# Binding a mixed surface on an alpha/beta fold hydrolase

A protein surface that mixes nonpolar side chains with charges and exposed backbone poses a problem of balance. A binder gains by shielding hydrocarbon from water, but each polar group it buries needs a new partner. Here the surface belongs to an alpha/beta fold hydrolase from Pseudomonadota, and the candidate is a 94-residue minibinder.

Target sequence: MQDVIRSDLIQAYNAKKEGKGPLVVVGHSMGGVILADMLTDPTSAGLPDDIAIDALFTVGSQPGLFAALGVLSSNPPTGSSRRRPDCVKKWFNVFDPIDPLAFRTDMIYTGAEDVVFNSVAGITDAHSKYFQRPQFYARTRERLNASGIL

Starting binder sequence: QILYFDDPNFVDKFYKFMFSYVKSLKKKTGESIKSIEEILKIFFKLLKLYRKNIGNPEEGIKIFQKEAEKFPDNGVIQLMIERLKDALEVQKSR

The predicted pose of the binder on its target:
Amino acid sequence: MQDVIRSDLIQAYNAKKEGKGPLVVVGHSMGGVILADMLTDPTSAGLPDDIAIDALFTVGSQPGLFAALGVLSSNPPTGSSRRRPDCVKKWFNVFDPIDPLAFRTDMIYTGAEDVVFNSVAGITDAHSKYFQRPQFYARTRERLNASGIL
Amino acid sequence: QILYFDDPNFVDKFYKFMFSYVKSLKKKTGESIKSIEEILKIFFKLLKLYRKNIGNPEEGIKIFQKEAEKFPDNGVIQLMIERLKDALEVQKSR
């Protein structure tokens, strides 16, 4: 999984450098965890040293949980707290409060922004159906516009 | 351009996927012999308890506050308490 994400990130960043638009990355569940881990130390993850992400959306995801467990490959310097990765301009962690696998992130990564996505789905559907809801895309567009990315 | 990453098979496979991912990270880093299984065993007990109580968040908060007294600096316990509080607020607003 990391090899695919690395390849896709490199290709998308090259497209951004060619002037093809801002780079917005969306990671669901474990995909968001892997993205947060790789982007915290891009050189160690085999990404370009100058990689720059305009917006990261972690959706129904657990980056803060994995960081708190101490199991990520990217660790802050001893005695330092975690921060939104330097290469990520804006980080939105989108979670439904009834999604049992979605966790807050801003308690662990300073500069990440936890945003609530209220769903009418039941507990069993909340985690898997974020992208099936039209409201998700509308709110994502609103946040990109408000951030000056679009 | 928007680059999209999704893990569609989350619910029934989350435990297996997390275990496999953590093992691959430790293998790459050459991490010390601290038992990765011990860390995950404790986490899975906490996660199971959390999932049991997400539908009854008042009781879940009490349970995890007791756990926090035993392990006051455990960030995982605090994250679970905050998520249970969020669930309680949703329950009250309905």
């Amino acid at each position: 999984m990391q090899d695919v994400i690395r390849s896709d990130l490199i290709q998308a960043y090259n497209a951004k450098k060619e002037g093809k638009g801002p780079l917005v990355v969306v990671g669901h569940s474990m995909g968001g965890v892997i993205l947060a881990d790789m982007l915290t130390d891009p050189t160690s993850a085999g990404l370009p040293d100058d990689i720059a992400i305009d917006a990261l959306f972690t959706v129904g995801s657990q980056p803060g949980l994995f960081a708190a467990l101490g199991v990520l490959s990217s660790n802050p310097p001893t005695g330092s707290s975690r921060r939104r990765p330097d290469c990520v301009k804006k980080w939105f962690n989108v979670f439904d409060p009834i999604d049992p696998l979605a966790f807050r992130t801003d308690m662990i990564y300073t500069g990440a922004e936890d945003v609530v996505f209220n769903s009418v789905a039941g507990i069993t559907d909340a985690h898997s159906k974020y992208f099936q809801r039209p409201q998700f895309y509308a709110r994502t567009r609103e946040r990109l516009n408000a951030s000056g990315i679009l | 351009q928007i680059l999209y990453f999704d893990d569609p098979n989350f619910v029934d496979k989350f435990y297996k996927f997390m275990f496999s991912y953590v093992k691959s990270l430790k293998k790459k880093t050459g991490e010390s012999i601290k038992s990765i299984e011990e860390i995950l065993k404790i986490f899975f007990k906490l996660l199971k308890l959390y999932r049991k109580n997400i539908g009854n968040p008042e009781e879940g908060i009490k349970i995890f506050q007791k756990e926090a007294e035993k392990f006051p600096d455990n960030g995982v316990i605090q994250l679970m308490i905050e998520r249970l509080k969020d669930a309680l607020e949703v329950q009250k607003s309905r």

All structures and changes in binding described here are computational predictions, with no laboratory measurement behind them. Substitutions are always in the binder, and each variant is compared with its parent, the best design up to that point. The starting design cannot be placed reliably on the target.

## 1. Thr29Leu/Glu31Arg

Thr29Leu/Glu31Arg is favored by the calculation and becomes the parent. The binder now has a defined position, with Leu29 in its first helix resting against target Val71, and Arg31 in the following loop grazing target Leu69 and Gly70. Leucine plausibly suits a valine neighbor better than the smaller, polar threonine does, but its effect cannot be separated from that of the charge reversal.

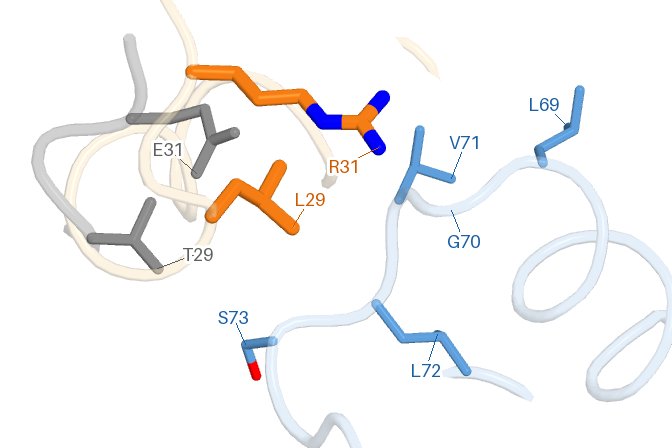
Thr29Leu/Glu31Arg near target Leu69, Gly70 and Val71, with the old binder laid onto the new pose, old side chains in gray, new ones in orange and target residues in blue. Here and below, any dashes link polar atoms that lie close in one sampled model; some don't hold up in repeat predictions, and the text doesn't count them.

## 2. Tyr50Val/Val90Ile

With Tyr50Val/Val90Ile, computed binding goes down, and the parent is kept. In the parent, Tyr50 of helix 2 lies against target Pro100 and Phe103, while Val90 of helix 4 meets target Pro97. The variant has no dependable placement. Valine may be too short to replace the aromatic ring, although the added bulk at position 90 could also matter.

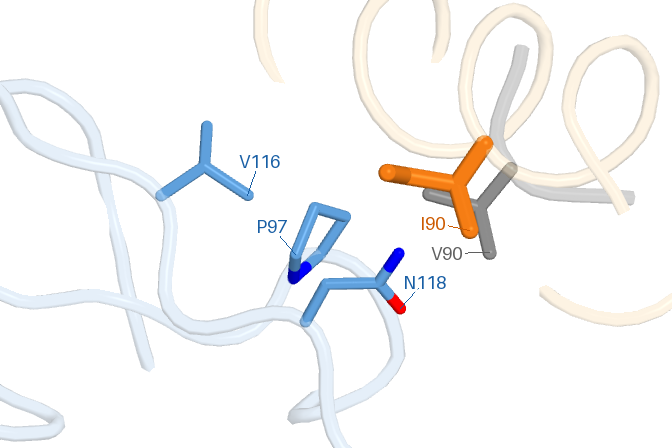
Val90Ile beside target Pro97, Val116 and Asn118.

## 3. Leu25Asn/Arg51Glu

Leu25Asn/Arg51Glu leaves predicted binding about the same and is not adopted. Binder Asn25 touches target Ser73 as leucine did, and binder position 51 stays at the fringe of target Pro100 with either charge. Elsewhere, binder Tyr21 gains contact with target Asp37, while binder Tyr50 loses target Phe103. Both substituted positions appear tolerant of polar side chains.

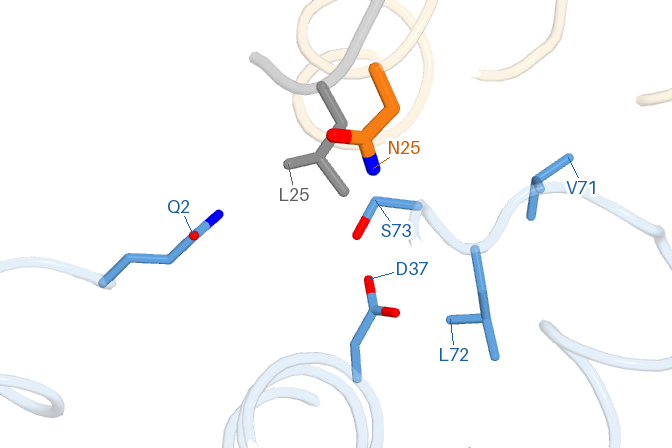
Leu25Asn with target Val71, Leu72 and Ser73.

## 4. Ile2Leu/Tyr50Gln

Ile2Leu/Tyr50Gln is a poorer predicted binder and is set aside. The parent's Ile2 contacts target Val24, and its Tyr50 covers target Pro100 and Phe103, but the variant cannot be positioned with confidence. A second setback on removing Tyr50 suggests that its ring is useful there, though neither variant changes it alone.

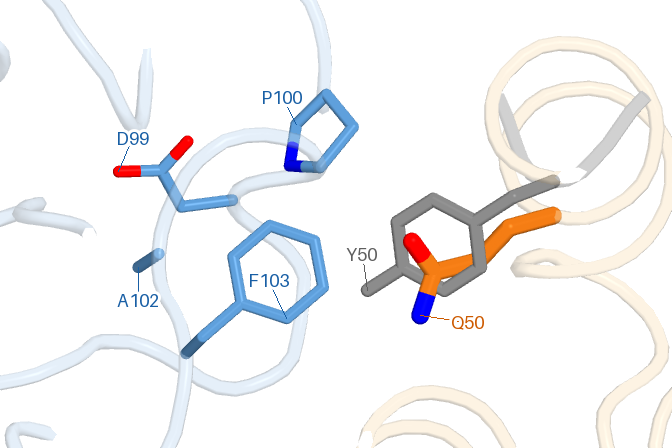
Tyr50Gln near target Pro100 and Phe103.

## 5. Arg83Gln/Arg94Gln

The modelled interaction gets stronger with Arg83Gln/Arg94Gln, and both substitutions are carried forward. Arg83, in binder helix 4, hydrogen-bonds to the target backbone at Asp96, Pro97, Asp99 and Ala102. The shorter Gln83 bonds to the backbone of target Ala102 and Arg104 and lies against Phe103 and Arg104. Binder position 94 gives up only glancing contacts.

A neutral amide may satisfy this stretch of backbone without the cost of burying a positive charge near a target arginine. New packing of binder Ile54 against target Pro100 could also contribute.

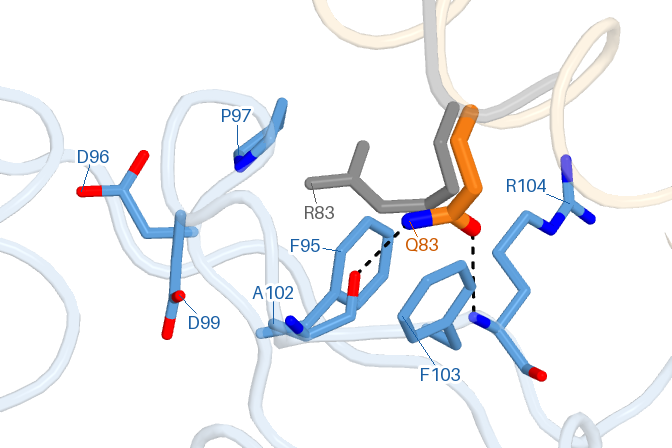
Arg83Gln among target Asp96, Pro97, Asp99, Ala102, Phe103 and Arg104.

## 6. Arg31Met/Leu79Phe

Arg31Met/Leu79Phe is strongly disfavored by the calculation, so the parent stands. The parent's Arg31 hydrogen-bonds to the backbone of target Gly70, and its Leu79, in helix 4, fits among target Leu65, Phe103 and Arg104. No reliable complex emerges for the variant. The methionine side chain cannot donate that bond, and a rigid phenyl ring may fit poorly at position 79; either could be responsible.

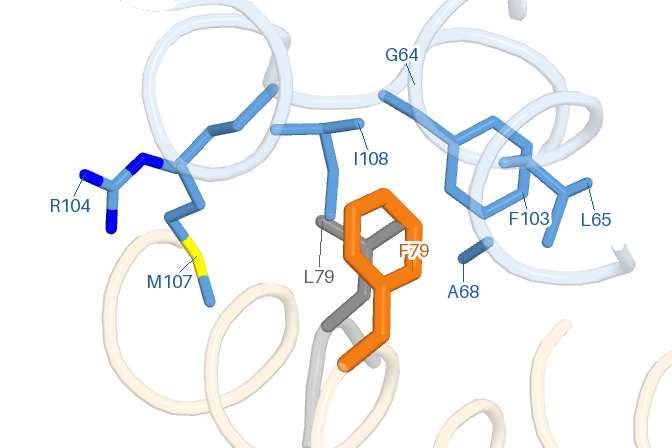
Leu79Phe with target Leu65, Phe103, Arg104 and Met107.

## 7. Leu3Ile/Leu29Lys

The predicted effect of Leu3Ile/Leu29Lys is negative, and the pair is dropped. Ile3, in the binder's N-terminal loop, preserves the backbone pairing with target Val24 and Val26, although its side chain changes some neighbors. Binder Lys29 leaves target Val71 and Leu72 for a hydrogen bond to the backbone of Ser73. That bond may be poor compensation for the lost nonpolar packing, but contacts with target Pro100 and Leu101 also disappear elsewhere.

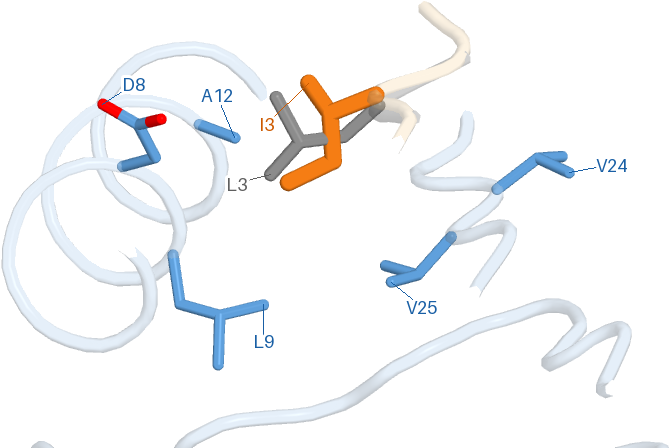
Leu3Ile near target Leu9, Ala12, Val24 and Val25.

## 8. Ile2Met/Leu47Asp

Ile2Met/Leu47Asp makes little difference to computed binding, and the parent remains. Binder position 2 loses its contact with target Val24. In helix 2, binder Leu47 rests on target Leu101, whereas Asp47 only brushes target Pro100 and Phe103. Neither original contact seems essential, or new ones offset the losses: binder Val22 meets target Phe66, and binder Gln94 hydrogen-bonds to target Asn118.

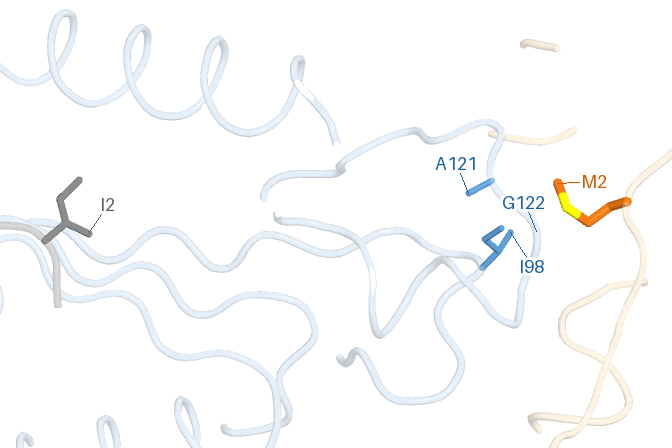
Ile2Met with target Ile98, Ala121 and Gly122, the old binder laid onto the new pose.

## 9. Phe10Trp/Arg31His

Computed binding goes down sharply with Phe10Trp/Arg31His, which is discarded. In the parent, Phe10 of helix 1 only skims target Ser128, and Arg31 bonds to the backbone of target Gly70. The variant's placement is uncertain. Tryptophan may be too bulky, and histidine may lack the reach for that bond. The latter reading agrees with variant 6, although both variants carry a second substitution.

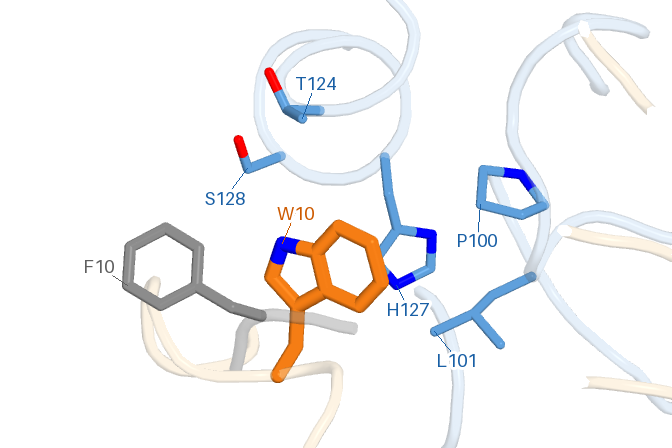
Phe10Trp near target Pro100, Leu101, His127 and Ser128.

## 10. Tyr4Asp/Phe5Ser

Tyr4Asp/Phe5Ser is a far better predicted binder and becomes the parent. Before the change, binder Tyr4 lies on target Val26 and Phe131. Binder Phe5 contacts target Ile5, Asp8, Val25 and Leu35, and pairs its backbone with target Val26 and His28.

Without these rings the N-terminal loop relocates, giving up its backbone bonds to target Pro22 and Val24. Binder Ser5 now hydrogen-bonds to the backbone of target Thr124, binder Asp4 lightly touches target Ser128, and binder Phe10 settles onto target Pro100 and Leu101. The aromatic residues may have held the loop in an arrangement that suited the rest of the interface poorly. Extensive local contact need not benefit the whole complex.

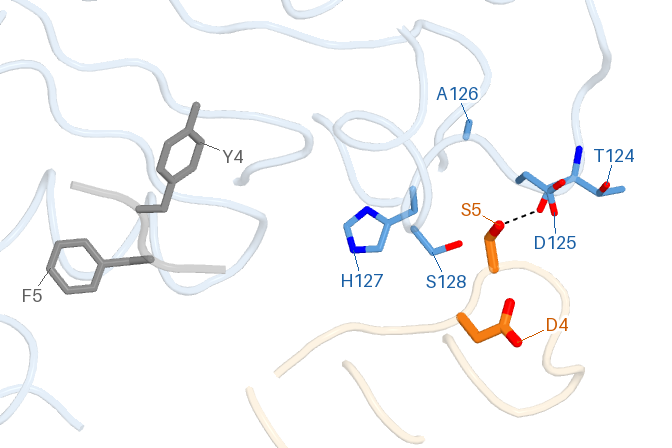
Tyr4Asp/Phe5Ser beside target Thr124 through Ser128, the old binder laid onto the new pose.

## 11. Leu3Phe/Leu79Met

The predicted effect of Leu3Phe/Leu79Met is positive, and both substitutions are retained. Binder position 3 moves from target His127 to Ser29. Binder Met79 keeps leucine's contacts with target Leu65 and Phe103 and exchanges Arg104 for Gly64, Met107 and Ile108. A salt bridge also forms between binder Asp6 and target Lys129.

Flexible methionine may follow this nonpolar surface better than branched leucine or the rigid phenylalanine of variant 6, although Phe3 may share the credit.

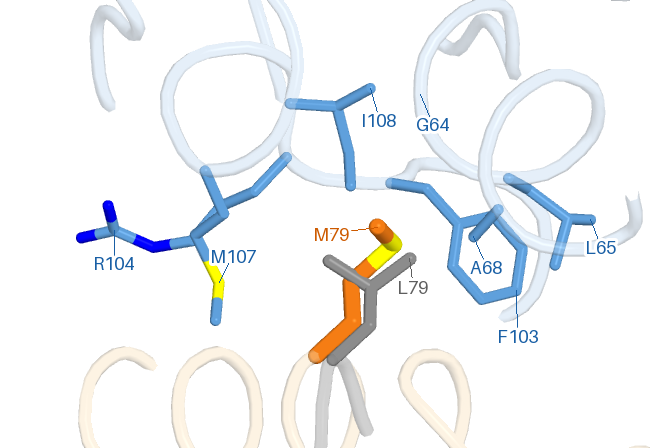
Leu79Met among target Gly64, Leu65, Phe103, Met107 and Ile108.

## 12. Phe10Val/Glu82Arg

Phe10Val/Glu82Arg is roughly neutral in the calculation and is not kept. Binder Val10 scarcely reaches target Leu101, where phenylalanine covers both Pro100 and Leu101. In helix 4, binder Arg82 maintains contact with target Met107 and adds target Arg104, at the price of bringing like charges together. The salt bridge from binder Asp6 is lost. The contacts do not readily explain why these changes cost so little.

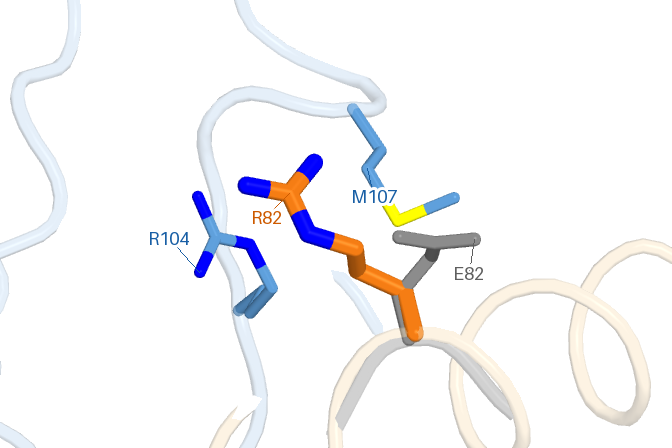
Glu82Arg next to target Arg104 and Met107.

## 13. Phe10Asp/Tyr21Gln

With Phe10Asp/Tyr21Gln, the modelled interaction gets weaker, and the parent is retained. Tyr21, in binder helix 1, hydrogen-bonds to target Gln2 and lies against Met30, Ile34 and Phe66; glutamine keeps only the Phe66 contact. Binder Asp10 has no lasting partner. The binder shifts, and its N-terminal loop leaves target Thr124 and Ser128 for Val26.

Since valine is tolerated at position 10, loss of that ring alone is an unlikely explanation. The new charge, the removal of Tyr21, or both may be the cause.

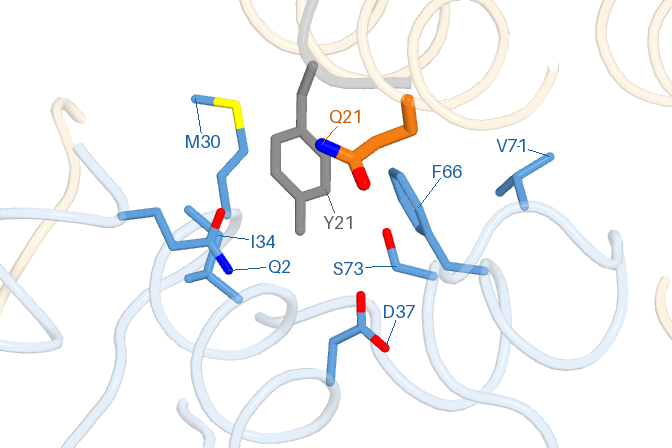
Tyr21Gln with target Gln2, Met30, Ile34 and Phe66.

## 14. Phe3Leu/Phe14Ala

Phe3Leu/Phe14Ala is a much poorer predicted binder and is rejected. Phe14, in binder helix 1, spans target Met30, Gln62 and Leu101, while alanine reaches only Leu101. Binder position 3 loses target Ser29, and binder Tyr21 loses its bond to target Gln2. Because earlier parents accommodate Leu3, the gap left at position 14 is the likelier cause, though it is not tested alone.

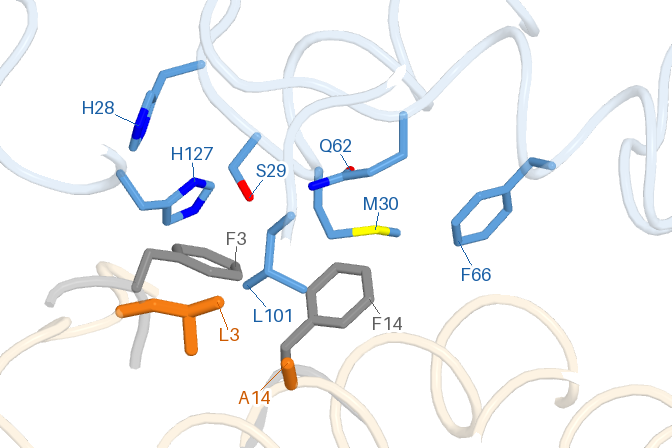
Phe3Leu/Phe14Ala near target Ser29, Met30, Gln62 and Leu101.

## 15. Lys28Gln/Leu47Ile

Lys28Gln/Leu47Ile has a large negative predicted effect and is not carried forward. Position 28, in binder helix 1, still touches target Ser73, while binder position 47 switches from target Leu101 to Phe103. Binder Ile54, Met79 and Val90 lose their respective contacts with target Pro100, Met107 and Pro97, and other contacts appear.

Isoleucine branches close to the backbone and may disturb how the helices sit, or the lysine charge may matter. Given the tolerance of Asp47 in variant 8, loss of the Leu101 contact does not by itself account for the result.

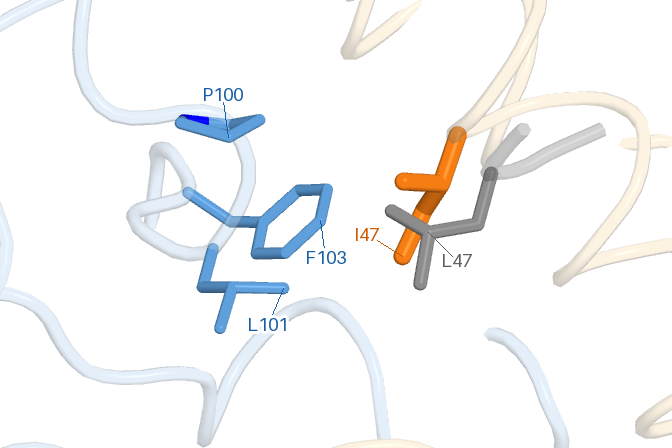
Leu47Ile beside target Pro100, Leu101 and Phe103.

## 16. Phe14Tyr/Arg51Trp

Phe14Tyr/Arg51Trp is heavily disfavored by the calculation, leaving the parent in place. Binder Tyr14 retains contact with target Met30, Gln62 and Leu101 and adds a hydrogen bond to Gln62. Binder Trp51 rests on target Pro100, as arginine does. Farther away, binder Ser5 and Asp6 lose bonds to target Thr124, Ser128 and Lys129.

The local contacts offer no clear explanation. Burying a hydroxyl or accommodating a bulky indole may cost more than the new hydrogen bond returns.

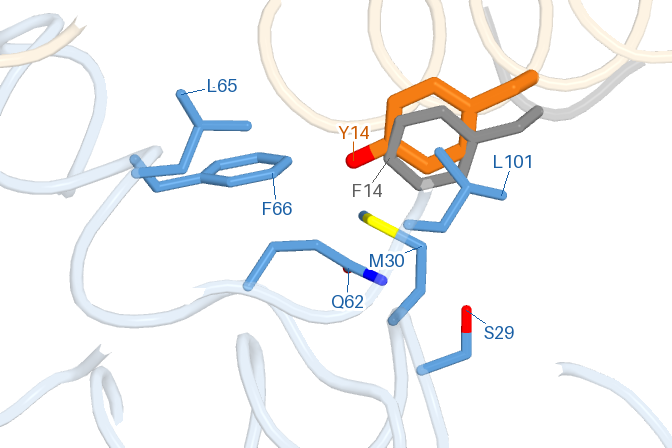
Phe14Tyr among target Met30, Gln62, Phe66 and Leu101.

## What the predictions favor

The best design overall is variant 11, a far better predicted binder than the starting design, with a confidently modelled interface. It carries Leu3Phe/Tyr4Asp/Phe5Ser/Thr29Leu/Glu31Arg/Leu79Met/Arg83Gln/Arg94Gln.

Final binder sequence: QIFDSDDPNFVDKFYKFMFSYVKSLKKKLGRSIKSIEEILKIFFKLLKLYRKNIGNPEEGIKIFQKEAEKFPDNGVIQMMIEQLKDALEVQKSQ

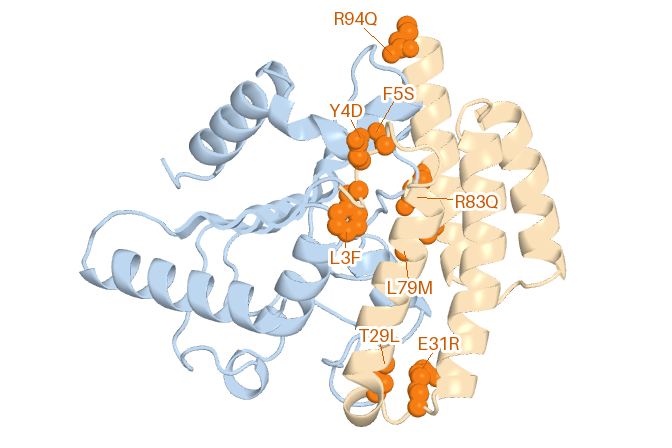
The final complex, with the target in pale blue, the binder in pale orange and side chains that differ from the start as orange spheres.

The predictions favor broad nonpolar packing supported by hydrogen bonds to the target backbone. Because every variant changes two residues, preferences at single positions remain inferences.

In binder helix 1, the favored side chains are aromatic at Phe14 and Tyr21, around target Met30, and aliphatic at Leu29, against target Val71 and Leu72. Helix 2 supplies the ring of Tyr50 to target Pro100. Helix 4 does best with flexible, nonpolar Met79 among target Leu65, Phe103 and Met107, and neutral Gln83 at the backbone of target Arg104, whose charge is paired with binder Asp86.

In the binder's loops, the calculation prefers a long hydrogen-bond donor, Arg31, for target Gly70. It also prefers small polar residues at positions 4 and 5, with Ser5 bonding to target Thr124, Asp125 and Ser128. Binder positions 25 and 82 appear more permissive.

The changes to avoid are those that accompany weaker predicted binding: aromatic rings at binder positions 4, 5 and 79, lysine at 29, replacement of Arg31, removal of the rings at 14, 21 or 50, tryptophan at 10 or 51, and aspartate at 10. Even conservative substitutions such as Phe14Tyr, Lys28Gln and Leu47Ile call for caution, since each belongs to a strongly disfavored pair.